# Nanobody design against a Chloroflexota Aha1-like domain

The target is a Chloroflexota protein annotated as containing an Activator of Hsp90 ATPase homologue 1/2-like C-terminal domain. The binder is a 119-residue nanobody (VHH).

Target sequence: MADVEKSRTIRAPIAAVWAALTDVDGIEGWMGVGQVQELDLTIGGRIAFFGDSTTGAFTVIDRPRRLAYTWRQAEWPAGWADSRVEWELSPAAEGTTVRLCHSHFPNEAERVSHDEGWDTYFLDPLQSRLESAD

Starting nanobody: QVQLQESGGGLVQAGGSLRLSCAASGIDIKKAFAAWYRQTPGKQRERIAIIYPFGSISYVDSVKGRFTISRDDAKNTMYLQMNSLIPEDTAVYYCNLLHLANGENEEFWGRGTQVTVSS

This is the structural model for those sequences.
Amino acid sequence: MADVEKSRTIRAPIAAVWAALTDVDGIEGWMGVGQVQELDLTIGGRIAFFGDSTTGAFTVIDRPRRLAYTWRQAEWPAGWADSRVEWELSPAAEGTTVRLCHSHFPNEAERVSHDEGWDTYFLDPLQSRLESAD
Amino acid sequence: QVQLQESGGGLVQAGGSLRLSCAASGIDIKKAFAAWYRQTPGKQRERIAIIYPFGSISYVDSVKGRFTISRDDAKNTMYLQMNSLIPEDTAVYYCNLLHLANGENEEFWGRGTQVTVSS
């Protein structure tokens, strides 16, 4: 089963992109008010989005370049292993190159759903917000 | 203009089934949280089913196992299949979309459709 891989060049400084992925107010500025239930930015710290329907724990925090966490949906059976989300940010001539990799899906239906969902719920609104910011 | 149009409500005997539809225009349903609510007279509107981002689905206990929420992105329509109906399911049913755009939560409601379950 293939990983989900995304890449965007966002016209914003790397520090702004990092803040938009790691600060509650920064995240909710594009994700929506009240959509972050928990964000404990430390290794092993809990992350929870969308009414706790998506949860995980941080595994890499290497500011401002790498951020990783585990990822599961609330209805996944307890015996299913968590999936893995990895962000990599790098400077580019006109902003920041943002790479996302989501791996270890429990099945193809979850991979397909997340492939579209990353664009719809994360990358599109993130880019729109950062490129329209003052 | 965002518009939500419910259909499929009506009178049904206990033990029966109904399928509600909610056709959306002016918004892509796949870009929103899709939910069904219901309201009985004198009570607060209750969310009974929701599709979260990334496809996670939640139901309240009173309908779990009997109701199924779904959506058809190509038809821009969401559905509620209601099986094994009981008189306590009598209510006005509303479709709801919560659109997460530019950090602002935009909420849209249908006008509602009556479901009446007779004993």
């Amino acid at each position: 089963m293939a990983d989900v891989e995304k890449s965007r060049t966002i016209r914003a400084p790397i520090a702004a992109v990092w803040a938009a992925l790691t600060d509650v107010d920064g995240i909710e500025g594009w994700m929506g008010v009240g959509q972050v239930q928990e964000l404990d930015l430390t290794i092993g710290g809990r992350i929870a989005f969308f009414g706790d329907s998506t949860t995980g724990a941080f595994t890499v925090i290497d500011r401002p370049r790498r951020l990783a966490y585990t990822w599961r949906q609330a209805e996944w059976p307890a015996g299913w292993a968590d999936s893995r989300v990895e962000w990599e940010l790098s400077p580019a001539a006109e902003g920041t190159t943002v790479r996302l990799c989501h791996s270890h899906f429990p099945n193809e239906a979850e991979r397909v759903s997340h492939d579209e969902g990353w664009d719809t719920y994360f990358l599109d609104p993130l880019q729109s917000r950062l490129e329209s910011a003052d | 203009q965002v518009q939500l149009q419910e259909s499929g409500g009506g009178l049904v005997q206990a033990g029966g089934s109904l399928r509600l539809s909610c056709a959306a225009s002016g918004i892509d349903i796949k870009k929103a949280f899709a939910a069904w609510y219901r309201q009985t007279p004198g009570k607060q509107r209750e969310r009974i089913a929701i599709i979260y981002p990334f496809g996670s689905i939640s139901y309240v206990d009173s309908v779990k196992g009997r109701f199924t929420i779904s959506r058809d992105d190509a038809k821009n329509t969401m559905y509620l299949q209601m099986n094994s109906l009981i008189p306590e399911d009598t209510a006005v049913y509303y479709c709801n979309l919560l659109h997460l755009a530019n950090g602002e939560n935009e909420e849209f409601w249908g006008r509602g459709t009556q479901v009446t379950v007779s004993s």

The site combines helical stretches of the target (E28 to M31, S113 to P125) with nearby strands and loops. It offers aromatic side chains, including F50, W71, Y121 and F122, and polar ones such as Q35, Q73, E75 and E116.

All structures and outcomes here come from computational prediction, and real binding may differ. Numbering is sequential along each chain and follows no antibody scheme. Each candidate is built on, and compared with, the best design so far, called the incumbent. Substitutions are always in the binder.

## 1. K30N

With the starting design as the baseline, K30N keeps predicted affinity about level. In CDR1, K30 forms a salt bridge with target E116 and a backbone hydrogen bond to target Y121. Asparagine keeps only the hydrogen bond, which suggests the charge pair contributes little. K30 stays.

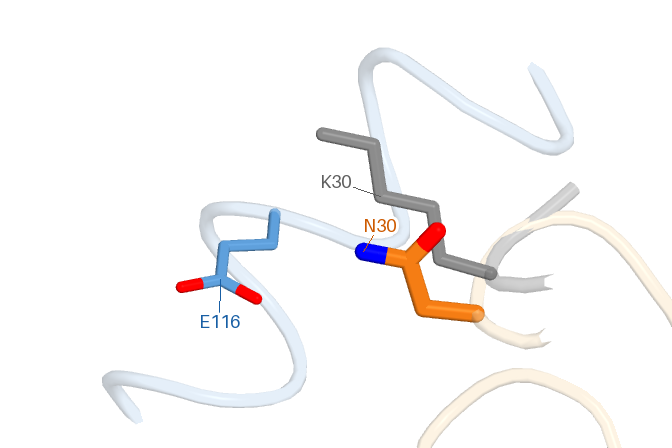
K30N beside target E116, with the old side chain gray, the new one orange and target residues blue. Here and below, any dashes link polar atoms that lie close in one sampled model; a bond that most other predictions lack is treated as absent in the text.

## 2. F33L

The predicted verdict on F33L is a gain. The CDR1 phenylalanine rests against target Q35 and F50, whereas leucine only grazes Q35. Reduced contact does not explain an improvement, though the smaller side chain may let neighbouring loops settle more comfortably. F33L joins the incumbent.

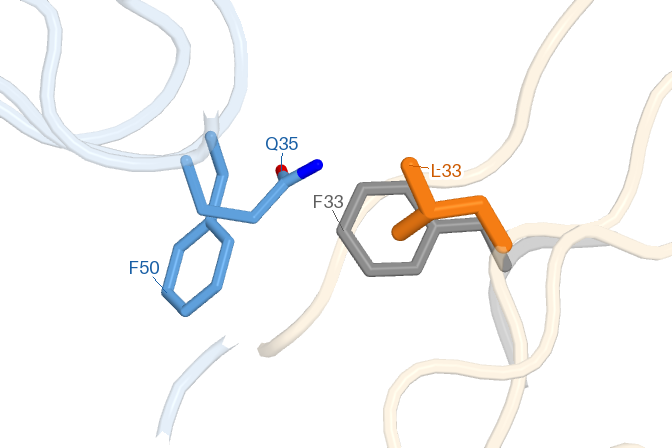
F33L with target Q35 and F50.

## 3. N102T

N102T leaves modelled binding flat against the incumbent. In CDR3, N102 brushes target G29 and R129. Threonine packs against R129, and binder K31 picks up contact with target T120. These additions seem too peripheral to matter, and the substitution is not kept.

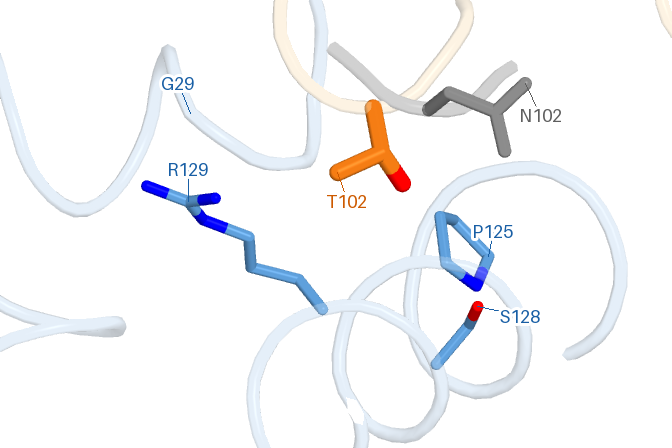
N102T with target G29, P125, S128 and R129.

## 4. Y52F and S56D

Relative to the incumbent, Y52F with S56D sharply lowers predicted affinity. Both sit in CDR2. Without its hydroxyl, residue 52 keeps target F50 and S53 but loses G51. S56 hydrogen-bonds to target Q73 and E75; aspartate retains the Q73 bond but puts a negative charge beside E75. Binder F54 also loses target F50.

Repulsion is a plausible cause, but the substitutions cannot be judged separately. Both are dropped.

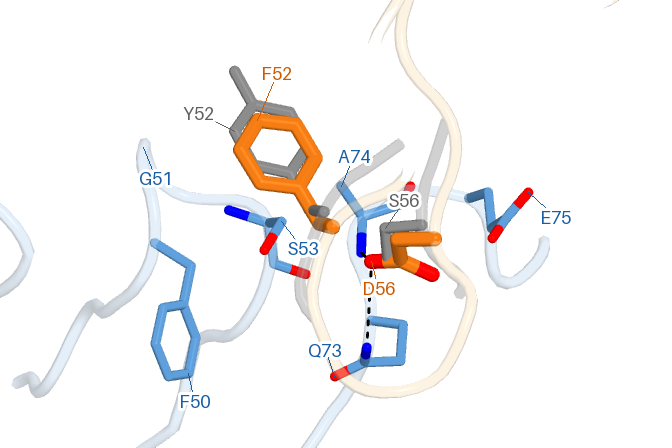
Y52F and S56D with target F50, G51, S53, Q73, A74 and E75.

## 5. P53L

For P53L, the computed verdict is a large loss. The CDR2 proline lies against target F50 and Y121. Leucine keeps that packing and adds a backbone hydrogen bond to Y121, so the contacts do not account for the drop. Proline's compact ring may fit better or hold the loop in shape. P53 stays.

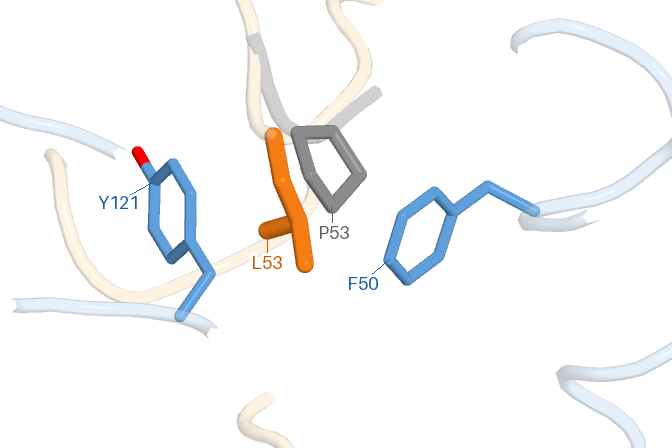
P53L with target F50 and Y121.

## 6. A32G and S56Y

A32G with S56Y brings predicted binding down from the incumbent. Glycine gives up the faint contact of A32 with target Y121 and may loosen CDR1. Tyrosine trades the hydrogen bonds of S56 for packing on target S53, A74 and E75, while binder F54 loses target F50. Either substitution could be responsible, and neither is kept.

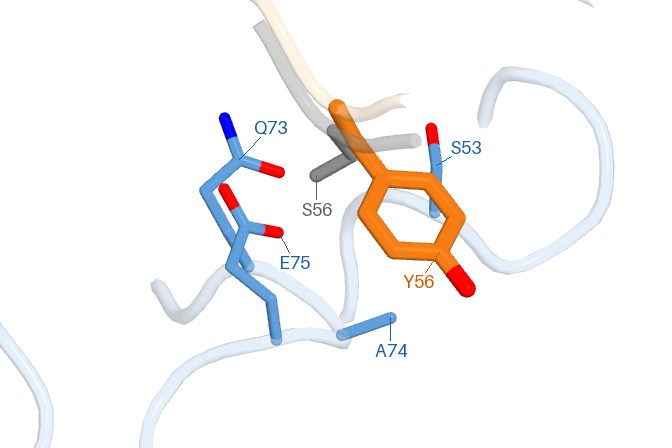
S56Y with target S53, Q73, A74 and E75.

## 7. Y52A

Against the incumbent, Y52A greatly lowers expected affinity. Tyrosine covers target F50, G51 and S53, while alanine scarcely reaches F50 and S53. Binder I57 gains a backbone hydrogen bond to target E75, but S56 loses its bond to Q73, and binder L100 and N105 lose packing on target Q35 and V33. The ring appears to support the interface well beyond its own contacts. Y52 stays.

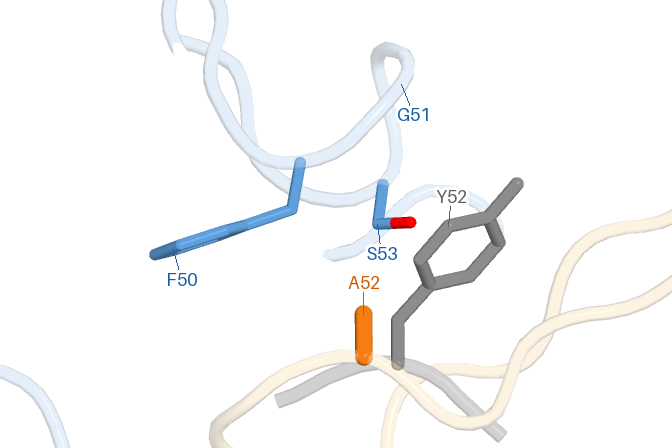
Y52A with target F50, G51 and S53.

## 8. G55T and S56N

The predicted verdict on G55T with S56N is neutral. Like glycine, T55 only skims target E75 and S113. N56 replaces the serine's hydrogen bonds with one to the target S53 backbone, and packs on S53, Q73 and E75. Binder I57 gains a backbone bond to E75, while F54 loses target F50.

This CDR2 edge seems to tolerate modest, uncharged polar residues, although opposing effects could cancel. The incumbent is unchanged.

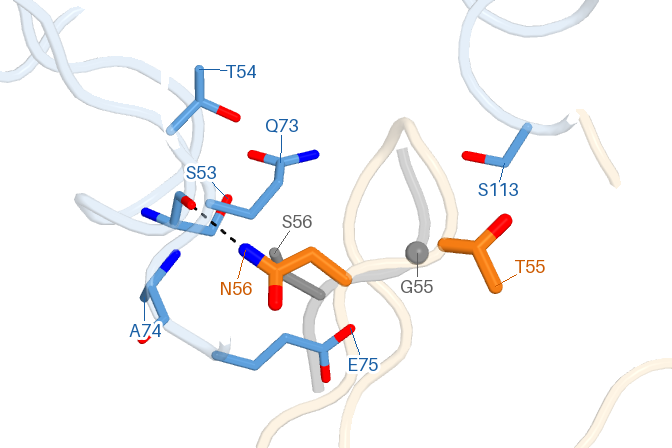
G55T and S56N with target S53, T54, Q73, A74, E75 and S113.

## 9. A32W

With A32W, modelled binding is down against the incumbent. Tryptophan loses alanine's light touch on target Y121 and finds no lasting contact, although binder L100 gains a backbone hydrogen bond with target G32. The bulky ring may disturb the nanobody's own loop packing. A32 stays.

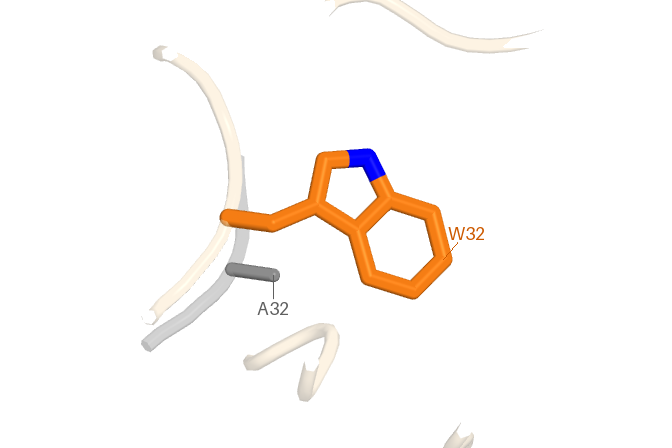
A32W, with no target residue close enough to be drawn.

## 10. G55N

Compared with the incumbent, G55N raises predicted affinity. Residue 55 remains at the margin of target E75 and S113, while binder F54 loses target F50 and S56 loses its bond to Q73. The contacts do not explain the gain. Asparagine tolerates turn geometries typical of glycine and might steady CDR2. G55N is carried forward.

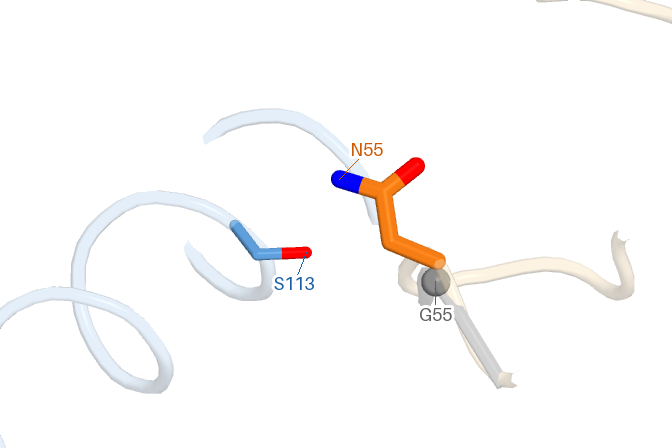
G55N beside target S113.

## 11. N102T

On the updated incumbent, the computed verdict on N102T is neutral. Asparagine's glancing contacts with target G29, W30, P125, S128 and R129 give way to packing on R129, and binder N105 gains contact with target G32. The exchange again looks roughly even and is not adopted.

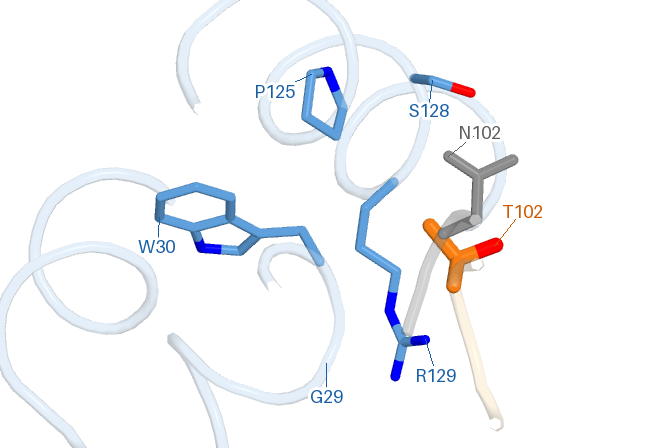
N102T with target G29, W30, P125, S128 and R129.

## 12. Y52F and P53F

Y52F with P53F sends predicted binding far below the incumbent. F52 again loses target G51, while F53 packs on target F50 and Y121 as proline does. Binder F54 regains F50 and N55 hydrogen-bonds to target S113, so contacts alone explain little.

Losing proline could suffice, as with P53L, but Y52F also appears in another sharply weaker prediction and may contribute. Both are dropped.

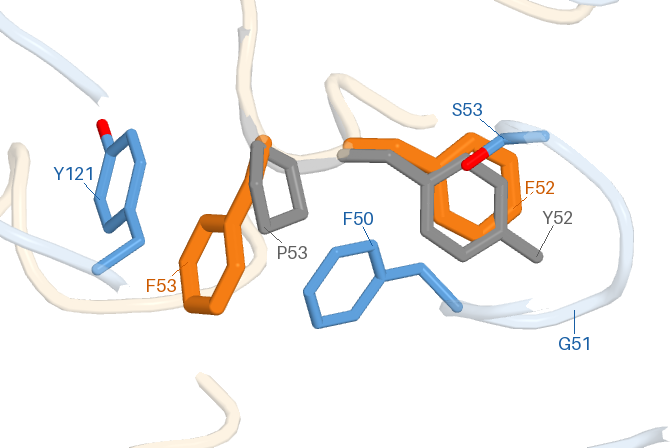
Y52F and P53F with target F50, G51, S53 and Y121.

## 13. I29L and L100I

With the incumbent as the baseline, I29L with L100I keeps expected affinity about the same. Residue 29 in CDR1 has no persistent target contact in either form. In CDR3, isoleucine preserves the packing of L100 on target Q35 and adds F50. These swaps conserve size and hydrophobicity, which may be why little changes. Neither is kept.

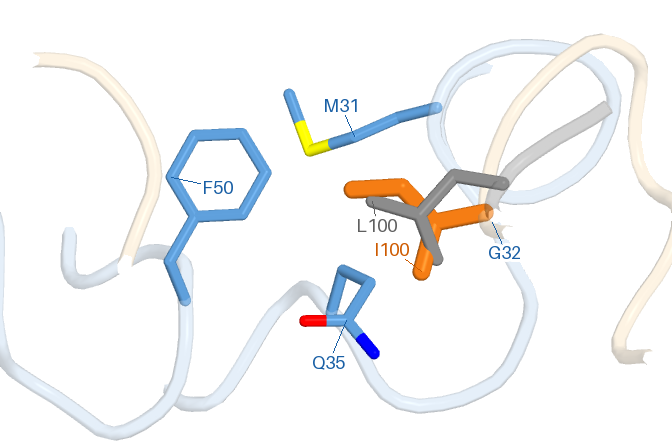
L100I with target M31, G32, Q35 and F50.

## 14. F54W and G103I

The predicted verdict on F54W with G103I is a large loss, and the binder can no longer be placed reliably. In the incumbent, F54 of CDR2 nestles among target W71, H114, G117, W118 and F122, with a backbone hydrogen bond to S113. G103 of CDR3 makes a backbone bond with target G29.

Tryptophan may overfill the pocket, or isoleucine may distort CDR3. The pair leaves the cause open, and both are dropped.

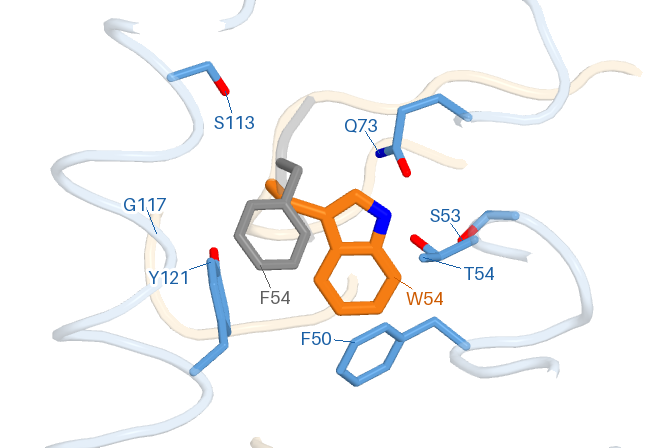
F54W laid onto the earlier design's pose, with target F50, S53, T54, Q73, S113, G117 and Y121.

## 15. F54R

F54R takes modelled binding far below the incumbent and leaves the binder's position uncertain. Arginine would replace a flat hydrophobic ring with a long, charged side chain in the largely aromatic pocket around target W71, W118 and F122. This probably removes an anchor of the interface. F54 stays.

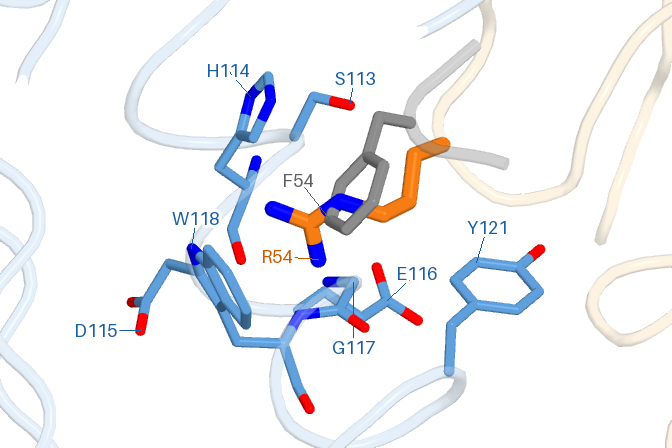
F54R laid onto the earlier design's pose, with target S113, H114, D115, E116, G117, W118 and Y121.

## 16. H99A and N102T

Relative to the incumbent, H99A with N102T raises predicted affinity. Residue 99 has no stable target contact before or after, but CDR3 rearranges. T102 now lightly touches target E28, G29, W30, G32 and V33. Binder L100 gains packing on target Y121, and A101 packs on target P125 and forms a backbone hydrogen bond with M31. Binder G103 and N105 lose their bonds to the backbones of target G29 and V33.

Since N102T alone is neutral, H99A probably enables the shift, though it may need T102 to do so. Both are carried forward.

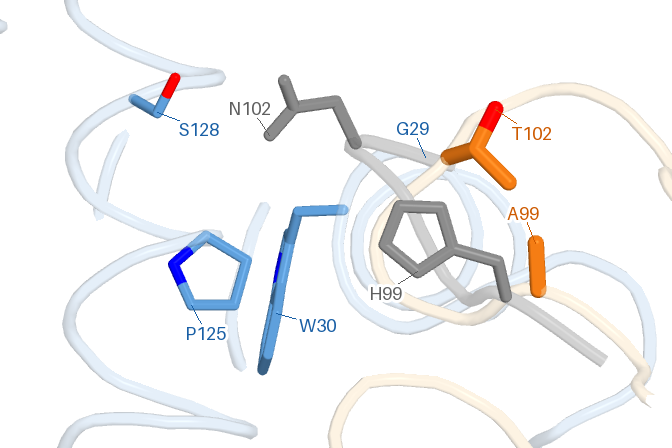
H99A and N102T with target G29, W30, P125 and S128.

## The resulting design

The best design carries F33L, G55N, H99A and N102T. It is predicted to bind far better than the start, with a confidently modelled interface.

Final nanobody: QVQLQESGGGLVQAGGSLRLSCAASGIDIKKALAAWYRQTPGKQRERIAIIYPFNSISYVDSVKGRFTISRDDAKNTMYLQMNSLIPEDTAVYYCNLLALATGENEEFWGRGTQVTVSS

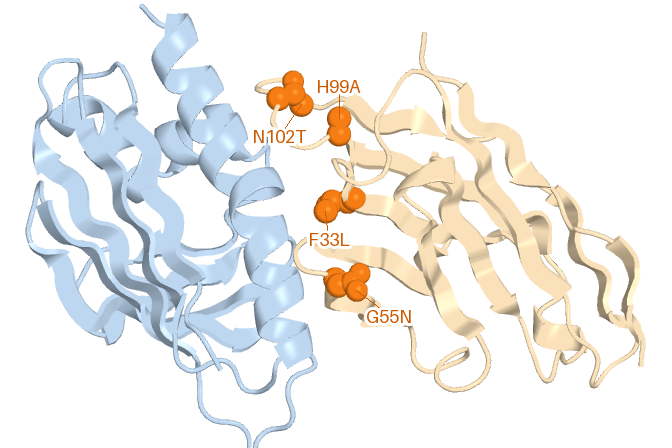
The final complex, with the target pale blue, the binder pale orange and side chains that differ from the start as orange spheres.

## What the target wants from a binder

The predictions favor an interface built around the binder's CDR2: tyrosine at 52 against target F50, G51 and S53, proline at 53 against F50 and Y121, and phenylalanine at 54 in the aromatic pocket. Beside them, they favor asparagine at 55 and a small, uncharged hydrogen-bonding residue at 56 facing target E75.

In CDR3, they favor an aliphatic side chain at 100 near target Q35 and F50, and A99 with T102, a pairing that brings A101 against target M31 and P125. In CDR1, alanine suits 32 and leucine is preferred to phenylalanine at 33. Binder K30, through its backbone, and framework R71 hydrogen-bond to target Y121, while the K30 salt bridge appears dispensable.

The predictions argue against removing the ring at 52, replacing P53 with larger hydrophobic residues, or placing arginine at 54 or tryptophan at 32. Y52F, F54W, S56D, S56Y, A32G and G103I also warrant caution, though each appears only in a pair.